Substitutions in a minibinder against a Tox-PAAR-like domain

The starting design is an 83-residue minibinder modelled against a Tox-PAAR-like domain-containing protein from Alphaproteobacteria. All structures and outcomes described here are computational predictions, untested by experiment.

Target sequence: MSHSAARYTDKNNAIVCLSPDVCLTPRGSKDVAVPYMILSKLEASERTVKNVSFGGDEAFTMNSRTSTVTGNEAGTSGGVQSGVNTGWCRPQSNKTSFFVNGHQVIQDNCLHEMNCSGPDGSSNTLGKLMFVDTDGRGRDG

Starting binder sequence: DDEDDEDEIEQNLTLKPDSNVIITFELDGDMIPISAKEIKELVKKNTDKIIKKGKKLYRVEARKEKEGKKGELTITIKTIKVQ

Co-folded model of the target and the binder:
Amino acid sequence: MSHSAARYTDKNNAIVCLSPDVCLTPRGSKDVAVPYMILSKLEASERTVKNVSFGGDEAFTMNSRTSTVTGNEAGTSGGVQSGVNTGWCRPQSNKTSFFVNGHQVIQDNCLHEMNCSGPDGSSNTLGKLMFVDTDGRGRDG
Amino acid sequence: DDEDDEDEIEQNLTLKPDSNVIITFELDGDMIPISAKEIKELVKKNTDKIIKKGKKLYRVEARKEKEGKKGELTITIKTIKVQ
């Protein structure tokens, strides 16, 4: 039985925060810490493997990133830890037995660092990869 | 109902015609690599690859599922610990 793999072009694959993304948000003359619920869709993927695909989509590996999150756009003074809003996500941990060009392929429930200050920058919160359908149905890989 | 059968790994994937990728299976603590070129040869010859790691033996099977109009090759790869 094959395992479901994360895929670059499947618009229903998203990294969803496990804890709110706390960003400093301008309020009058001061910044206020505000919690935001964020996600990152894999359509914003970088460093996927272009010549191998799963179910028609490019492979997303431990070397892959997403370049932006949505949901914290109002937090323009930046995440309390990362200093940015709308930042990057990267895989944190993954246990698969399947590698492409030396990098583990990402599967569902892989933990990710979210709203990072760059592709390898400081993280602001944690999330996990979810295979979701836009109409609420999950997908099997 | 027992999920302790870690003697094999199976994966479906699609290779582009000029793919130079290396696929690696981690099974029983061993790393079992196979290149896109080797996969295509296994499919063409309808043969398996046998890999010895110390006293352990592994078999890599590759079966064509579909060939696309642009030469994309969709395959099922299976790596089995046979000894």

The binder sits across two stretches of the target. Its first strand and the following loop hydrogen bond to the backbone of target N51 and S53, while its second strand pairs with target S97, F99 and N101. Between them, binder side chains meet the target's hydrophobic V52, F54, F98 and V100. Each design is compared with the parent sequence, meaning the best design up to that point.

1. K16N/I23L/F25Y alters binder K16, a loop residue hydrogen bonded to target K50 and N51, and two second-strand residues resting on target F98. Predicted binding falls, and the parent sequence stands. No reliable pose emerges, so altered packing around that ring is only a possible cause.

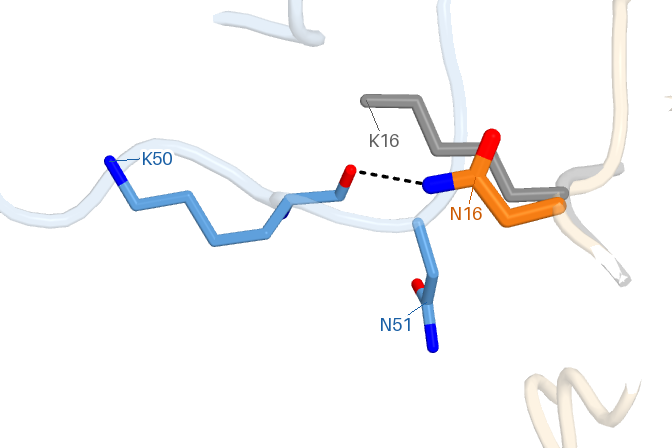
K16N beside target K50 and N51, with the old side chain gray, the new one orange and target residues blue. Here and below, any dashes link polar atoms that lie close in one sampled model; a bond that most other predictions lack is treated as absent in the text.

2. Consider Q11W/V21I/I23A/F25Y. Binder Q11 lies against target F54 and F98, V21 against V52, V100 and N101, and I23 and F25 against F98. Predicted affinity is lowered, and the design is dropped. Its placement is uncertain, though bulky tryptophan and small alanine could each disturb the fit around F98.

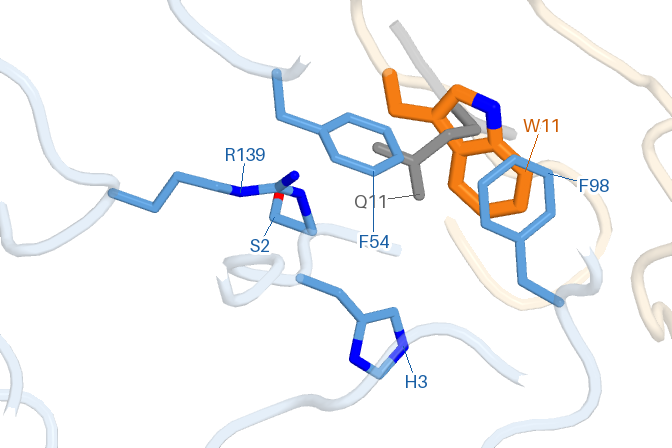
Q11W with target S2, H3, F54, F98 and R139.

3. In L13A/S19D/I22P, binder L13 covers target V52, F54 and F98, S19 touches N51, and I22 hydrogen bonds to N101. Against the parent sequence, modelled binding is weaker. No dependable pose is found. Alanine offers less hydrophobic surface and proline lacks the amide hydrogen used in strand pairing, so either may contribute.

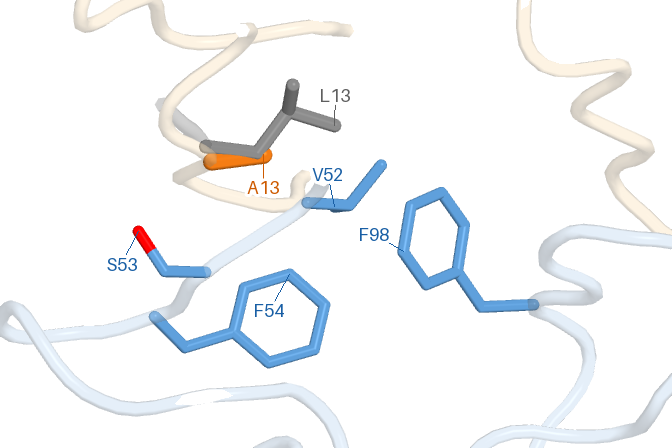
L13A with target V52, S53, F54 and F98.

4. T14L/S19M/E26L replaces binder T14 and E26, whose backbones pair with target S53 and S97, and S19, which contacts N51. This binder is predicted to bind far more weakly than the parent sequence. Three polar side chains have become hydrophobic, but without a trustworthy pose the loss cannot be traced.

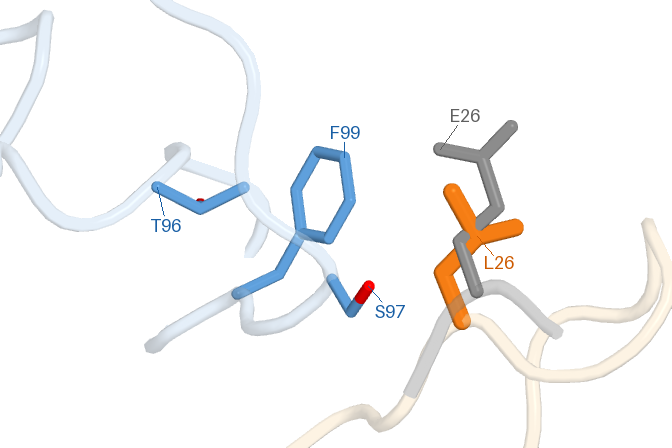
E26L with target T96, S97 and F99.

5. L13V/L15M/E26D changes binder L13 on the hydrophobic patch, L15, which grazes target N51 and V52, and E26 beside S97. Predicted binding is down, leaving the starting design in place. The pose is unresolved; valine may reach too little of the patch, although its effect is not isolated.

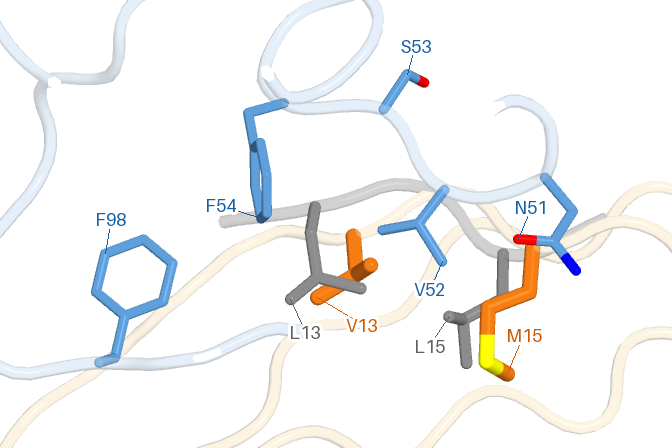
L13V and L15M with target N51, V52, S53, F54 and F98.

6. L13F alone replaces the binder leucine lying on target V52, F54 and F98. Computed binding rises sharply, and this becomes the parent sequence. Phenylalanine meets the same residues, so the gain probably reflects fuller packing of a broad aromatic ring against the target's valine and phenylalanines.

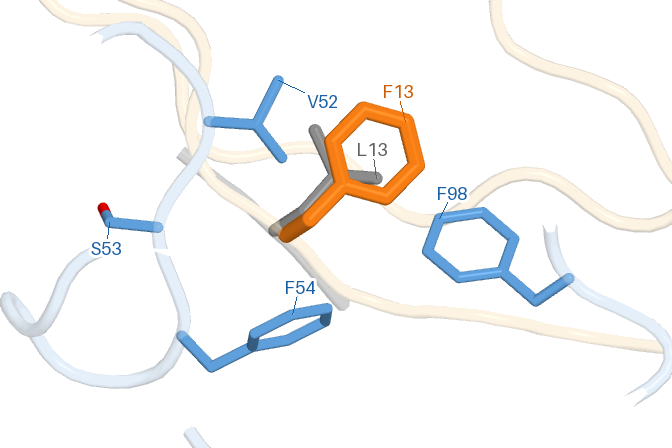
L13F with target V52, S53, F54 and F98.

7. Consider I9V/E10D/N12T/N20D at the interface margin. Binder I9 contacts target S97 and E10 contacts M1, while N12 brushes F54 and G141 and N20 brushes N51. Predicted affinity is raised, and all four substitutions are carried forward. V9 now only skims S97, D10 has no lasting contact, and T12 and D20 touch lightly, so the contacts leave the gain unexplained.

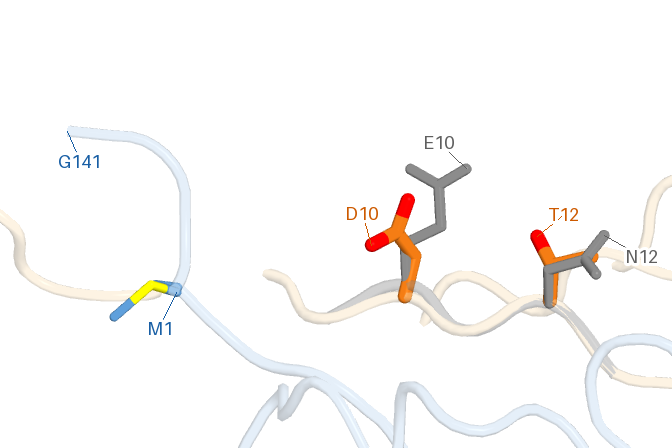
N12T and E10D with target M1 and G141.

8. L15T replaces a first-strand binder leucine in glancing contact with target N51 and V52. Modelled binding is much weaker, and leucine stays. Threonine adds a hydrogen bond to the N51 backbone, and binder V21 shifts from target N101 towards N51. These changes do not readily explain so large a loss, but they show that an added hydrogen bond need not help.

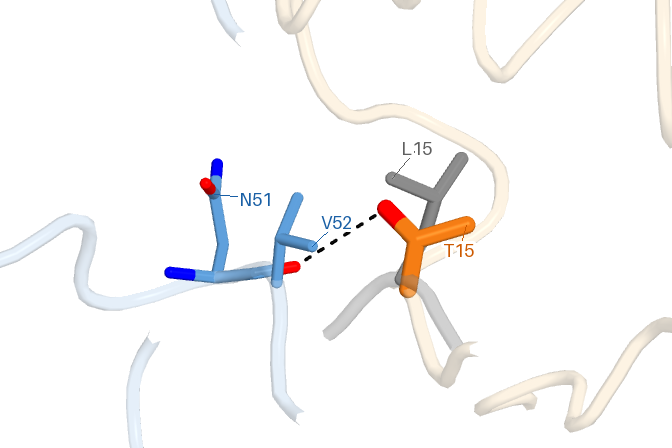
L15T with target N51 and V52.

9. Q11H/L15F/M31P alters binder Q11 beside target F54 and F98, L15 near N51 and V52, and third-strand M31, which rests on F99. This binder is expected to bind far more weakly and is set aside. It has no credible pose. Proline may distort the third strand, or the added rings may fit poorly.

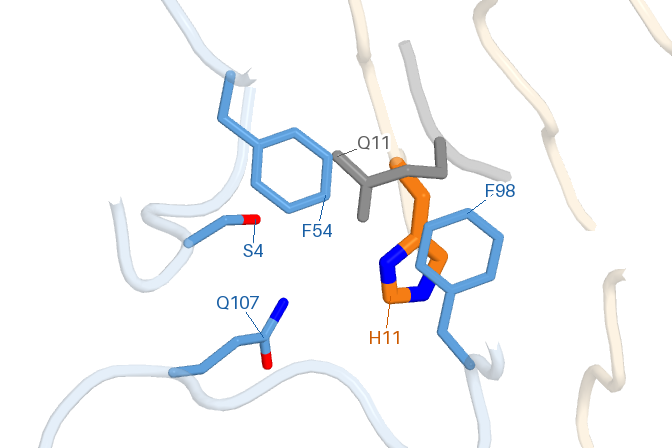
Q11H with target S4, F54, F98 and Q107.

10. In V21A/F25A/E41K/T79V, binder V21 contacts target V52 and N101 and F25 contacts F98, whereas E41 and T79 have no stable target contact. Predicted binding is up, giving a new parent sequence. A21 touches only lightly and A25 still meets F98. Binder V9 gains S97 and F98, and Q11 exchanges F54 for a hydrogen bond to target S4, while binder E26 loses its packing on S97. The smaller side chains may let the strands settle differently, but no single substitution can be credited.

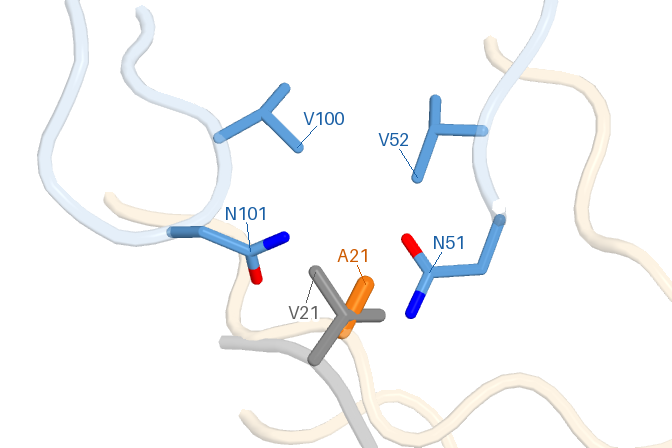
V21A with target N51, V52, V100 and N101.

11. V9T/D10E/F13L/I23T changes four binder residues that all touch target F98, D10 only faintly. V9 also meets S97, F13 meets V52, F54 and V100, and I23 meets V100. Computed binding declines, so the parent sequence is kept. T9 hydrogen bonds to S97 but leaves F98, L13 retains only V52 and F54, and T23 loses V100. Binder K16 also releases target N51. Thinner hydrophobic coverage is a likely cause.

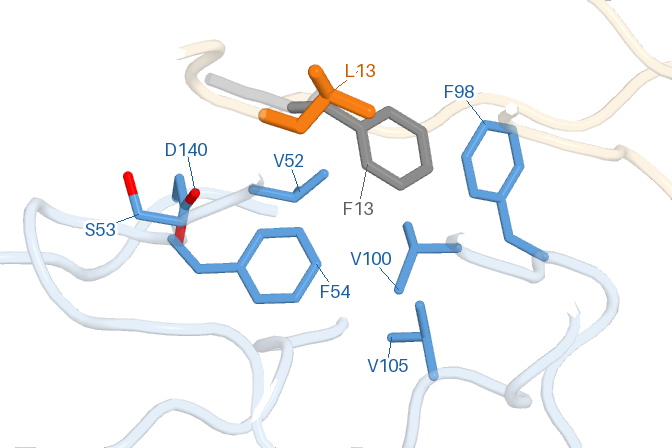
F13L with target V52, S53, F54, F98, V100, V105 and D140.

12. Consider L15T/L27N/K40I, where binder L15 grazes target N51 and V52, and neither L27 nor helical K40 holds a target contact. Predicted affinity is raised, and all three are retained. T15 again hydrogen bonds to the N51 backbone. Binder Q11 regains target F54 and E26 regains S97, while F13 leaves F98 and V100 and K16 loses its backbone bond to N51. Since L15T alone was unfavorable in design 8, its effect may depend on the surrounding sequence, or the other two substitutions may supply the gain indirectly.

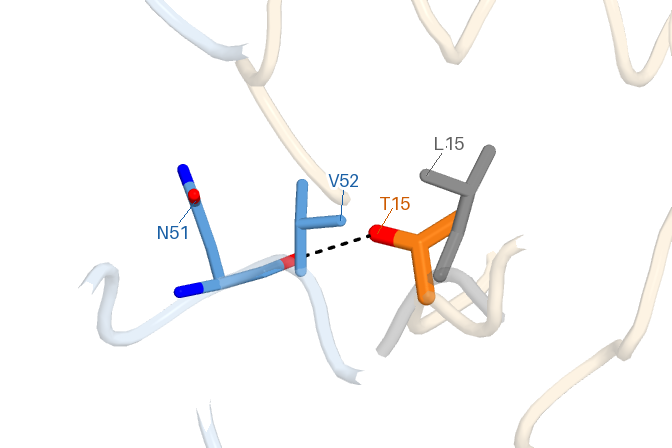
L15T with target N51 and V52.

13. E3F/V9T/E26L/I77V replaces binder E3, which has no regular target contact, V9 on target S97 and F98, E26 paired with S97, and I77 on F98. Modelled binding is weaker, and none is adopted. L26 and V77 preserve their contacts and F3 makes none, but T9 leaves S97 and scarcely reaches F98. As in design 11, a polar side chain at position 9 may suit that ring poorly.

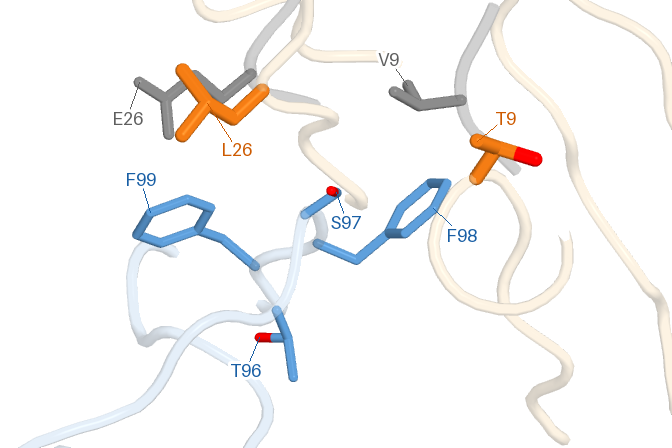
E26L and V9T with target T96, S97, F98 and F99.

14. In D10E/T15L/A25I/K70N, binder D10 skims target F98, T15 bonds to N51, A25 rests on F98, and K70 has no persistent contact. This binder is predicted to bind far more weakly and is discarded. L15 trades the hydrogen bond for packing on target V52, and binder F13 and K16 recover F98 and N51, respectively. I25 still meets F98, but binder V9 and I77 lose it, and Q11 loses target S4. The branched isoleucine may crowd its neighbors, though it is not tested alone.

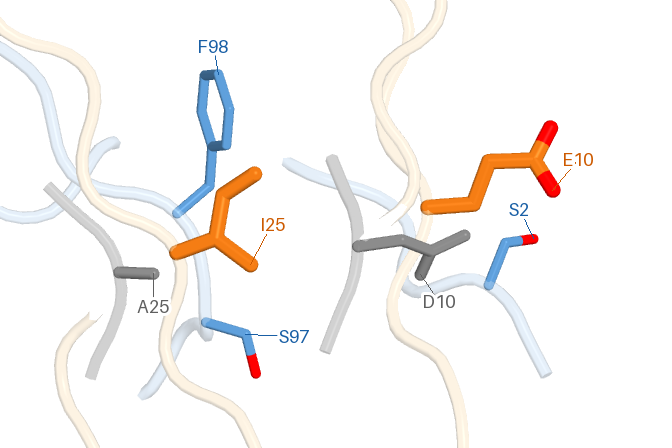
A25I and D10E with target S2, S97 and F98.

15. Q11E/I22E/A25E places glutamate at binder Q11, which contacts target S4, F54 and F98, at I22, bonded to N101, and at A25, on F98. Predicted binding is sharply down, and the parent sequence stands. The pose shifts: E11 keeps only F98, E25 is left with faint contacts, and binder V9 loses target S97, although E22 preserves its backbone bonds. Burying carboxylates beside a hydrophobic patch is probably costly.

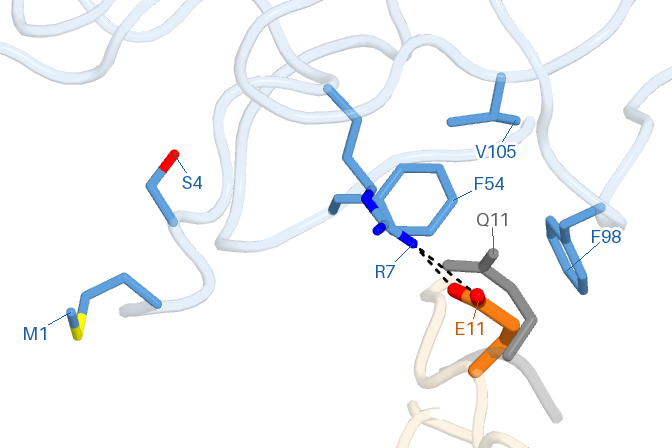
Q11E with target M1, S4, R7, F54, F98 and V105.

16. F13L alone changes the binder ring now lying on target V52 and F54. Computed binding drops steeply, so phenylalanine remains. Leucine holds only F54, and although binder A21 now packs against V52, T15 loses its bond to target N51. This mirrors design 6 and suggests that the larger ring is needed to span the patch.

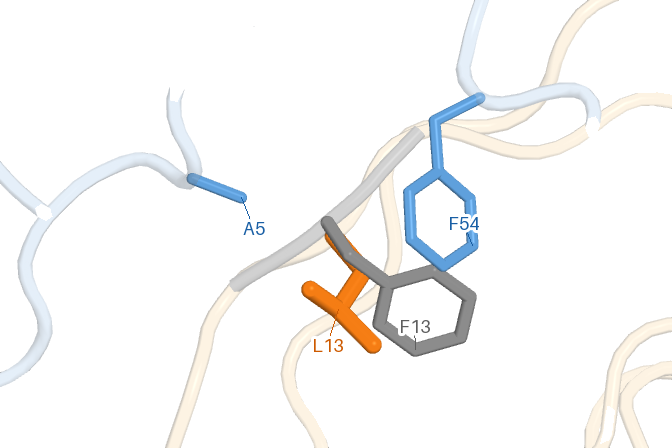
F13L with target A5 and F54, the old binder overlaid on the new pose.

17. Consider T24V, at a binder residue whose backbone pairs with target F99. Predicted affinity is greatly lowered, and threonine is kept. Valine preserves the pairing and adds packing on F99, so the contacts do not account for the loss. The two side chains are similar in shape, which points tentatively to a role for the hydroxyl group.

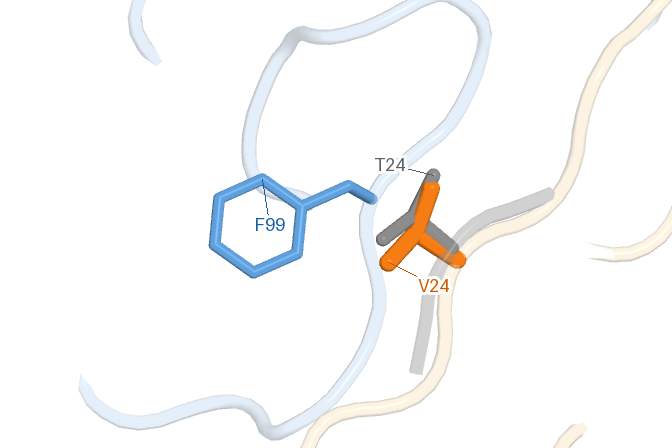
T24V with target F99.

Design 12 is the best overall, with a confidently modelled interface and far stronger predicted binding than the starting design. It carries I9V/E10D/N12T/L13F/L15T/N20D/V21A/F25A/L27N/K40I/E41K/T79V.

Final binder sequence: DDEDDEDEVDQTFTTKPDSDAIITAENDGDMIPISAKEIIKLVKKNTDKIIKKGKKLYRVEARKEKEGKKGELTITIKVIKVQ

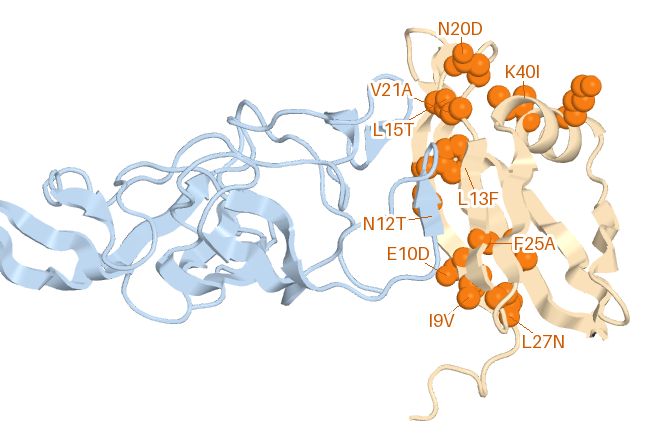
The final complex, with the target pale blue, the binder pale orange and side chains that differ from the start as orange spheres.

The predictions favor a binder that pairs with both target strands and covers the hydrophobic patch between them. Binder T14 pairs with target S53, and I22, T24 and E26 with N101, F99 and S97, while T15 and D20 hydrogen bond to N51. Single substitutions give the clearest preferences: phenylalanine over leucine at binder position 13, against target V52 and F54, and threonine over valine at 24. Threonine at 15 is favored only in a particular sequence context.

With less certainty, the predictions favor surrounding target F98 with nonpolar binder residues V9, I23, I77 and a small A25, alongside a neutral Q11 that also reaches target S4 and F54. Binder M31 covers target F99. Designs with smaller side chains at 13, threonine at 9, glutamate facing the patch or proline in the contacting strands are all predicted to bind more weakly, although most of these substitutions are tested only in combination.